# Mutational analysis of a minibinder against a DUF5615 protein

The target was a bacterial DUF5615 domain-containing protein, possibly represented here by a single domain. Its binding site consisted mainly of loops, with hydrophobic side chains interspersed among charged ones.

Target sequence: MRLFIDECLSPTFARQLAELGHDAIHPLHGGRRGQLDHTVKDACIAEDRVIVTENVGDFKALLGKEPIHPGLIALPQTGRVQGWALILAALAFLERQGRDPMDALVNHCLEFDETGKPRLHPLFAPD

The starting design was a 64-residue minibinder that met this site with two helices.

Starting sequence: MSKLEKVLKAFADWAKKQLKNIGEYIEKRSKHRKGGRESIEEILESAIEFLLRRLARRIERALA

The predicted pose of the binder on its target:
């Protein structure tokens, strides 16, 4: 997958994803530290990167206004070890959708319920 | 059927679904009087550009 790891998440997530064969970046590694959320959103749409973040509300609002976007993976605030486990669970869930995991996330958000179960839902609400 | 042909067919089927959804988005937006003609053209350009970029990357991967 092609992924953007939000600034507030551990930069080690991008390295670990790269070791698994994904194209993942973090702002510290790409020289993008301190960018505004709308700048991040525009860059990720242009570069076809899924946003991985704990800042769910802001990115939902920004992406929901776009006619098409690569999608959002929303993590609860659980720390690095649990955050990594949830990223792996998200990737495994997307592979089970029976198509390219990037295609499954277009105009969608992947979240986790209170039991840690992944839920994929539309994020496409113009207005 | 070659591997590339299978990839292109799967992408085309998926892309048709996305274009249908974008068409519904445009229809809803025009009913609300918010988007002008230029706004609709910008929506279509953004969507086509996104789909073409993803297609180009998928073809490159299939040929590598």
């Amino acid at each position: 997958m092609r992924l953007f790891i939000d600034e507030c998440l551990s930069p080690t997530f991008a390295r670990q994803l790269a070791e698994l064969g994904h194209d993942a970046i973090h702002p510290l590694h790409g020289g993008r530290r301190g960018q505004l959320d709308h700048t991040v959103k525009d860059a990720c749409i242009a570069e076809d990167r899924v946003i991985v973040t704990e800042n769910v509300g802001d990115f939902k609002a920004l992406l929901g206004k776009e006619p098409i976007h690569p999608g959002l993976i929303a993590l609860p605030q659980t720390g690095r070890v649990q955050g990594w486990a949830l990223i792996l669970a998200a990737l495994a869930f997307l592979e089970r959708q029976g198509r390219d995991p990037m295609d499954a996330l277009v105009n969608h958000c992947l979240e986790f319920d209170e039991t840690g179960k992944p839920r994929l839902h539309p994020l496409f609400a113009p207005d | 059927m070659s591997k590339l042909e299978k990839v292109l067919k799967a992408f085309a089927d998926w892309a048709k679904k996305q274009l249908k959804n974008i068409g519904e988005y445009i229809e809803k937006r025009s009913k609300h009087r918010k988007g002008g003609r230029e706004s609709i053209e910008e929506i279509l350009e953004s969507a086509i550009e996104f789909l073409l970029r993803r297609l180009a990357r998928r073809i490159e991967r299939a040929l590598a």

All structures were computational predictions, and all outcomes were calculated at the modelled interface rather than measured. Each trial mutated the best binder so far, termed the template, and was compared with it.

## 1. W14F/H32K/A47V/R58K

In helix 1, Trp14 packed against target Asp103 and Val106 and hydrogen-bonded to the Asp103 backbone, while His32 grazed target Asp127. In helix 2, Ala47 just reached target Ile68, and Arg58 formed salt bridges with target Asp100 and Asp103.

The variant came out ahead in the prediction and became the template. Phe14 kept the packing without the hydrogen bond, Lys58 kept both bridges, and Lys32 rested on target Asp127. Val47 covered target Pro67 and Ile68, plausibly filling a hydrophobic gap, although its contribution was not isolated.

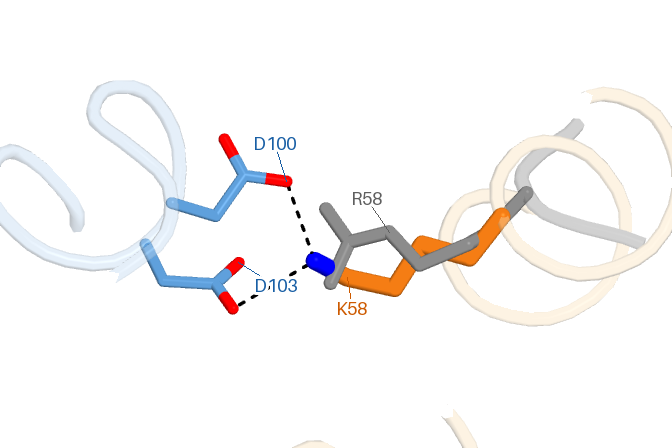
R58K beside target Asp100 and Asp103, with the old side chain gray, the new one orange and target residues blue. The close-ups each come from a single predicted structure, whose polar contacts are dashed; only those that persist from model to model count as bonds in the text.

## 2. I22L/R54H/K58Y

Ile22 brushed target Pro67, and Lys58 paired with two target aspartates. Arg54, in helix 2, bridged target Asp48 and Asp103 and hydrogen-bonded to the backbone of target Met102.

The modelled interaction became much weaker. Leu22 remained marginal, while His54 and Tyr58 offered hydrogen bonds in place of salt bridges, suggesting that this acidic patch needed positive charge.

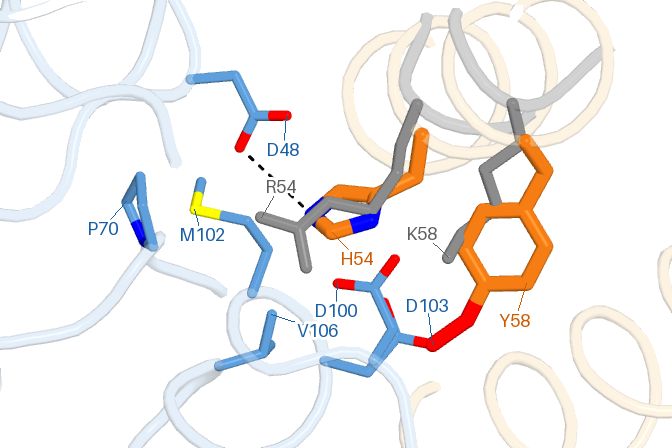
R54H/K58Y near target Asp48, Asp100, Met102 and Asp103.

## 3. K17E/Y25F/R57D

Lys17 lay near the like-charged target Arg99. Tyr25, in helix 1, contacted target Glu66, Pro67, Phe124 and Pro126 and hydrogen-bonded to the target's Lys65 backbone. Arg57 bridged target Asp48 beside target Arg2.

The variant scored about level with the template, which was retained. Phe25 preserved the packing, so the hydroxyl appeared dispensable. New salt bridges, including one from Glu17 to target Arg99, may have offset the one lost at position 57.

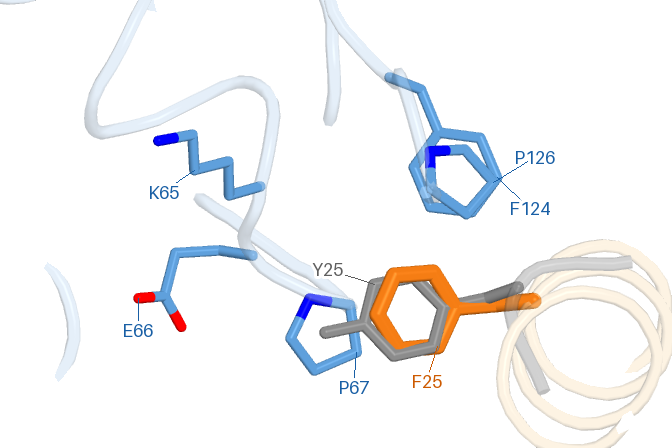
Y25F among target Lys65, Glu66, Pro67, Phe124 and Pro126.

## 4. I22T/K28R/R53K/R54F

Besides the marginal Ile22 and the bridging Arg54, this trial altered Lys28, which lay on target Pro126, and Arg53, which hydrogen-bonded to the backbone of target Ala46.

The result was a far poorer predicted binder and could not be placed reliably on the target. Putting an uncharged ring between aspartates at position 54 was a plausible cause.

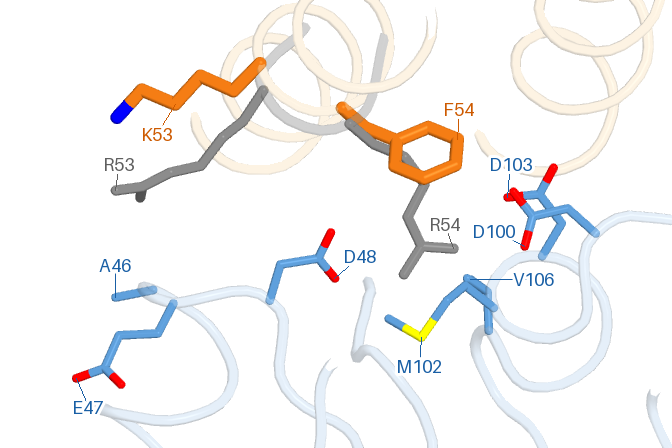
R54F/R53K overlaid on the template's pose, near target Ala46, Asp48 and Asp103.

## 5. K17Y/N21H/I22L/R54Y

In helix 1, Lys17, Asn21 and Ile22 lay near target Arg99, Phe124 and Pro67, respectively. Arg54 held its two salt bridges.

This combination scored below the template. The new helix 1 side chains made only glancing contacts. Tyr54 packed against target Asp48, Met102 and Val106 and hydrogen-bonded to target Met102 and Asp103, which perhaps compensated partly for the missing charge.

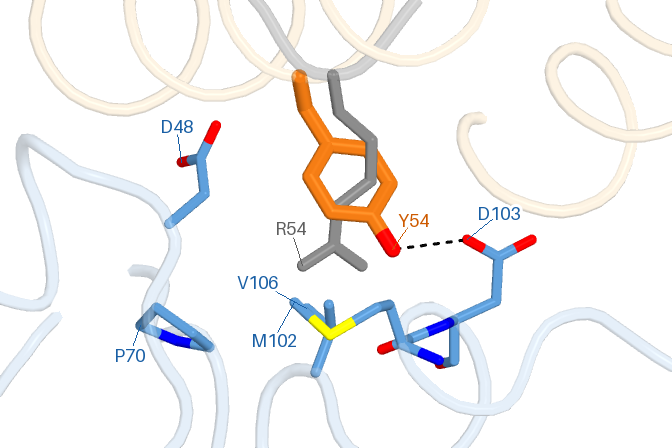
R54Y with target Asp48, Met102, Asp103 and Val106.

## 6. Y25F/K28S/S39E/E49T

Tyr25 and Lys28 both touched target Pro126, whereas Ser39 and Glu49 in helix 2 had no consistent target partner.

The prediction was essentially unchanged, and the template stayed. Ser28 only grazed target Asp127, while Phe25 still lay against target Pro67, Phe124 and Pro126, again implying that the ring mattered more than its hydroxyl.

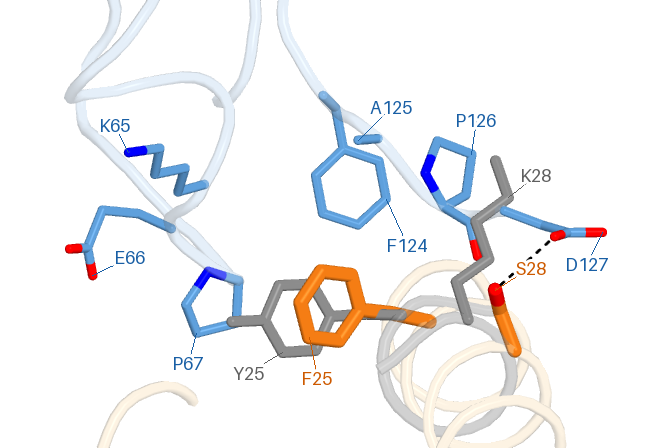
Y25F/K28S near target Pro67, Phe124, Pro126 and Asp127.

## 7. F14Y/Y25L/R54K/K58L

Phe14 and Tyr25 supplied aromatic packing from helix 1, while Arg54 and Lys58 engaged the target's acidic patch.

The variant fell far behind in the prediction, with no dependable binding geometry. Keeping a positive charge at position 54 was therefore insufficient here, although the other three mutations prevented a verdict on lysine itself.

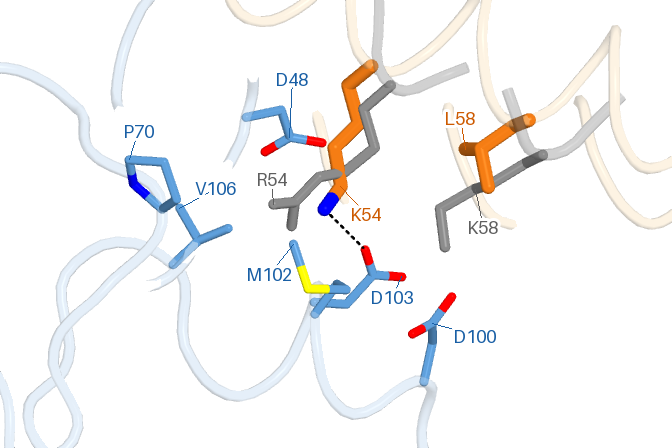
R54K/K58L with target Asp48, Asp100 and Asp103.

## 8. G35L/S39E/I48L

Gly35, in the binder's loop, and Ser39 and Ile48, in helix 2, made no sustained contact with the target.

Together the mutations were predicted to stabilize the complex, and all were carried forward. The new residues also stayed off the interface, so contacts did not explain the gain. An effect on the binder's own fold was possible.

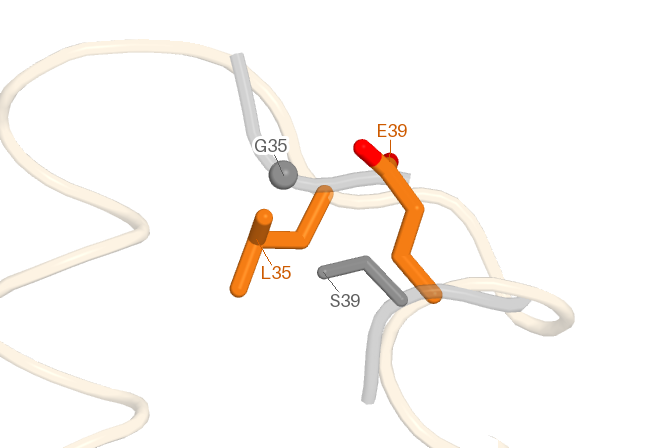
G35L/S39E, with no target residue near enough to be drawn.

## 9. K17W/K32R/R53W/K58Q

Lys17 neighboured target Arg99, Lys32 touched target Asp127, Arg53 bonded to the target backbone, and Lys58 bridged target Asp100 and Asp103.

The design scored far below the template and yielded no trustworthy pose. Lost charge at position 58 or the bulk of two tryptophans could have been responsible.

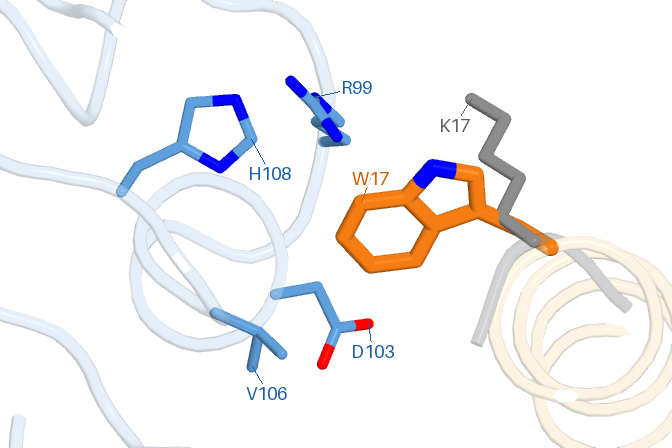
K17W overlaid on the template's pose, near target Arg99, Asp103, Val106 and His108.

## 10. E24K/V47T/R57K

Glu24 rested on target Phe124, Val47 covered target Pro67 and Ile68, and Arg57 paired with target Asp48.

The modelled interaction weakened. Lys24 kept its packing and Lys57 its salt bridge, but Thr47 lost target Pro67. Because threonine resembles valine in size, its polarity may have suited this hydrophobic spot poorly.

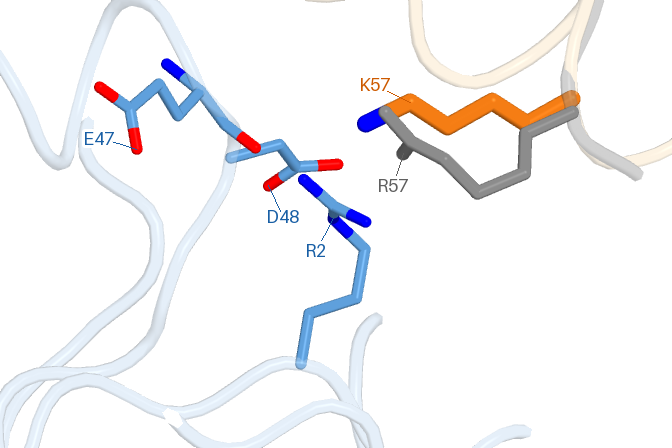
R57K beside target Arg2, Glu47 and Asp48.

## 11. N21S/K28A/R53N/K58R

Asn21, Lys28 and Arg53 contacted target Phe124, Pro126 and Ala46, respectively, and Lys58 held two salt bridges.

The variant came out roughly even and was not adopted. Ser21 and Asn53 retained only faint contacts, while Ala28 still reached target Pro126. Arg58 made both bridges, suggesting that either basic residue served there.

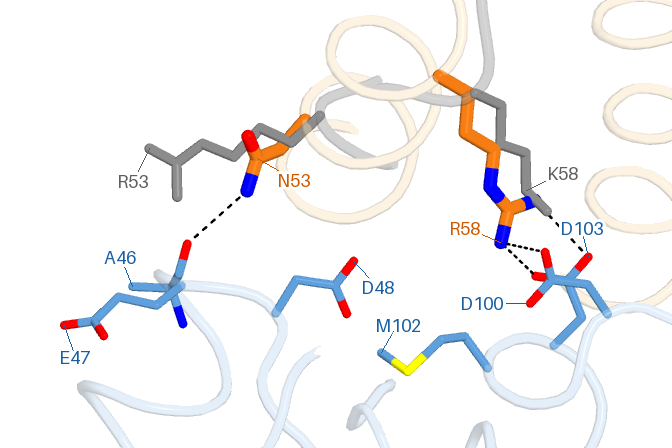
K58R/R53N near target Ala46, Asp100 and Asp103.

## 12. Y25R/R54I/R57D/R61K

Tyr25 lay against the target's Pro67, Phe124 and Pro126. Arg54 and Arg57 both bridged target Asp48, and Arg61 skimmed target Asp100.

These mutations were predicted to destabilize the complex severely, leaving its geometry uncertain. Since R57D had been tolerated alongside other mutations in trial 3, losing Arg54 or the Tyr25 ring seemed the likelier cause.

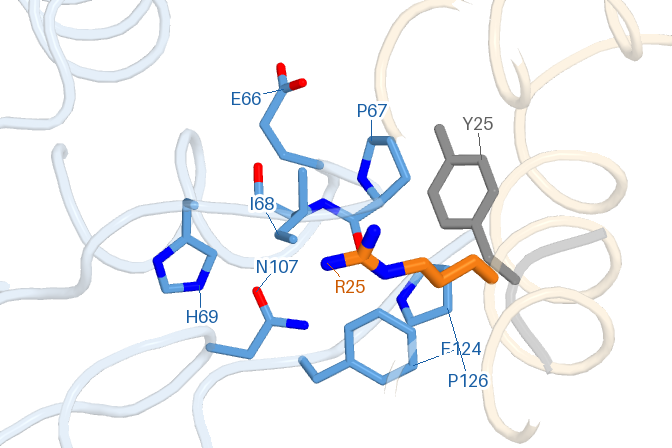
Y25R overlaid on the template's pose, near target Pro67, Phe124 and Pro126.

## 13. I22L/S30N/L52R/R53A

In this template, Ile22, Ser30 and Leu52 had no persistent target contact. Arg53 hydrogen-bonded to the backbone of target Ala46.

The variant was a better predicted binder and became the template. None of the replacements engaged the target steadily, so the Arg53 hydrogen bond appeared expendable, but the contacts left the improvement unexplained.

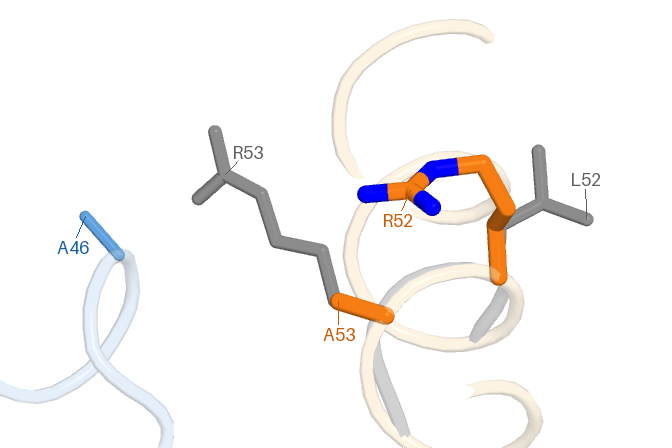
R53A/L52R with target Ala46.

## 14. E24D/V47M/F50Y

Glu24 touched target Phe124, and Val47 touched target Pro67 and Ile68. Phe50, in helix 2, nestled among target Asp48, Ile68, His69, Pro70 and Val106.

This design came out behind in the prediction. Asp24 kept its contact, but Met47 lost target Pro67. Tyr50 hydrogen-bonded to target Asp48 and reached target Ile45 while giving up His69 and Val106. The new bond may not have repaid the disturbed packing.

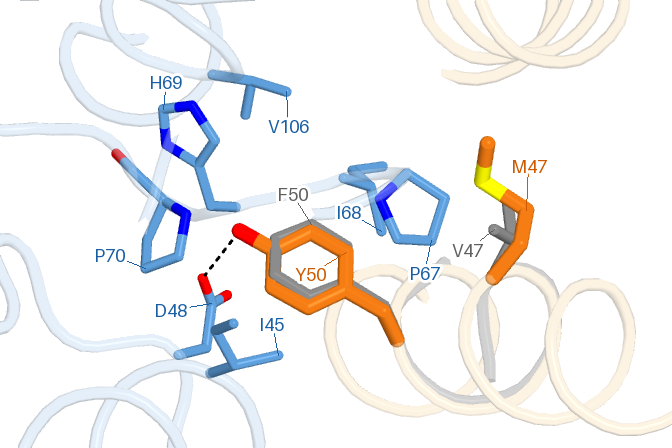
F50Y/V47M among target Asp48, Pro67, Ile68, His69 and Val106.

## 15. F14W/V47T/L51H/R54F

Phe14 lay on target Asp103 and Val106, Val47 and Leu51 shared target Ile68, and Arg54 spanned two target aspartates.

The variant scored far below the template, and no reliable complex emerged. Polar side chains around target Ile68 probably compounded the loss of Arg54.

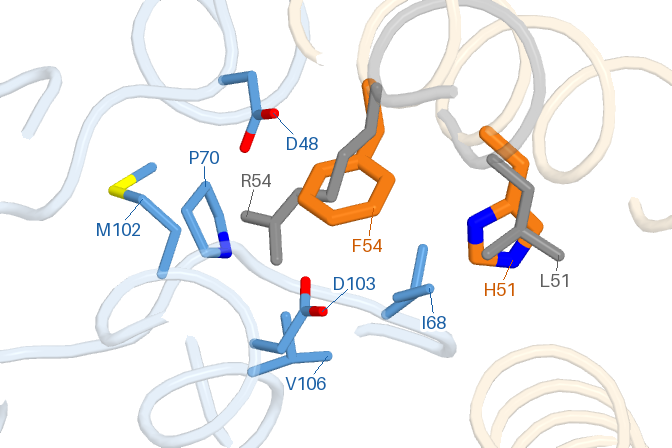
R54F/L51H overlaid on the template's pose, near target Asp48, Ile68 and Asp103.

## 16. K17E/E24A/R29P/R57K

Lys17 sat near target Arg99, Glu24 touched target Phe124, Arg29 grazed target Asp127, and Arg57 bridged target Asp48.

The modelled interaction was much weaker. Glu17 paired with target Arg99, but Ala24 and Pro29 made no lasting contact, and Lys57 lacked the bridge. Tyr25 and Lys28 also lost target Pro126, and Leu51 lost target Ile68, consistent with proline distorting helix 1.

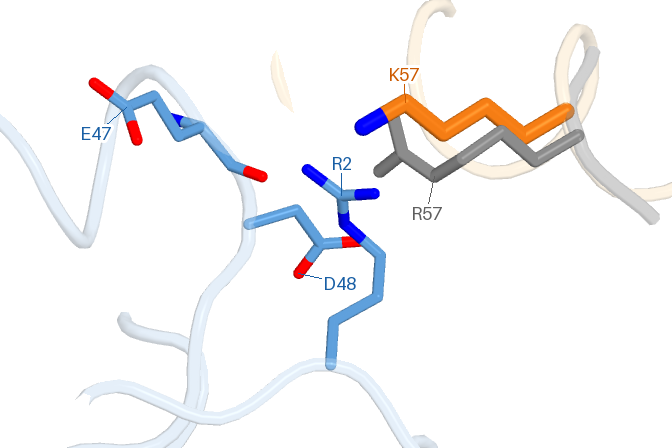
R57K with target Arg2, Glu47 and Asp48.

## The final design and the target's preferences

The best design came from trial 13 and carried the mutations of trials 1, 8 and 13. It was a far better predicted binder than the starting design, with a confidently modelled interface.

Final sequence: MSKLEKVLKAFADFAKKQLKNLGEYIEKRNKKRKLGREEIEEILESVLEFLRARLARKIERALA

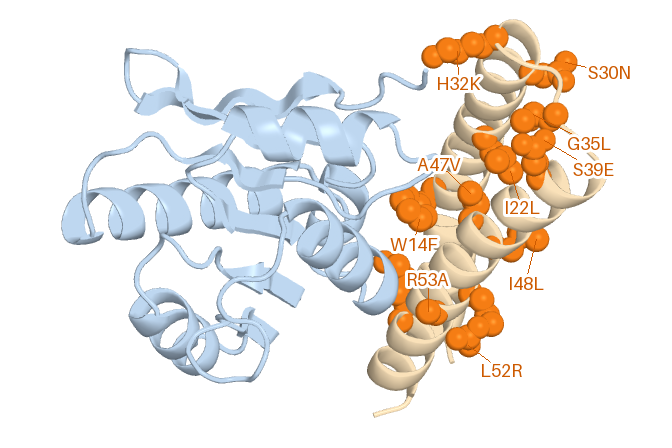
The final complex, with the target pale blue, the binder pale orange and side chains that differ from the start as orange spheres.

The predictions favored positive charge on helix 2 facing target Asp48, Asp100 and Asp103, with arginine at binder position 54 and lysine or arginine at 58. Every variant lacking Arg54 fell behind, although each also carried other mutations.

They also favored nonpolar Val47, Phe50 and Leu51 against the target loop from Pro67 to Pro70. On helix 1, the preferred designs placed aromatic rings at position 14, against target Val106, and position 25, against target Pro67, Phe124 and Pro126. Binder positions 21, 28 and 53 tolerated smaller residues, and some gains arose without new target contacts. The combinations to avoid, according to the predictions, removed charge at 54 or 58, added polarity at 47, 50 or 51, or put proline within helix 1.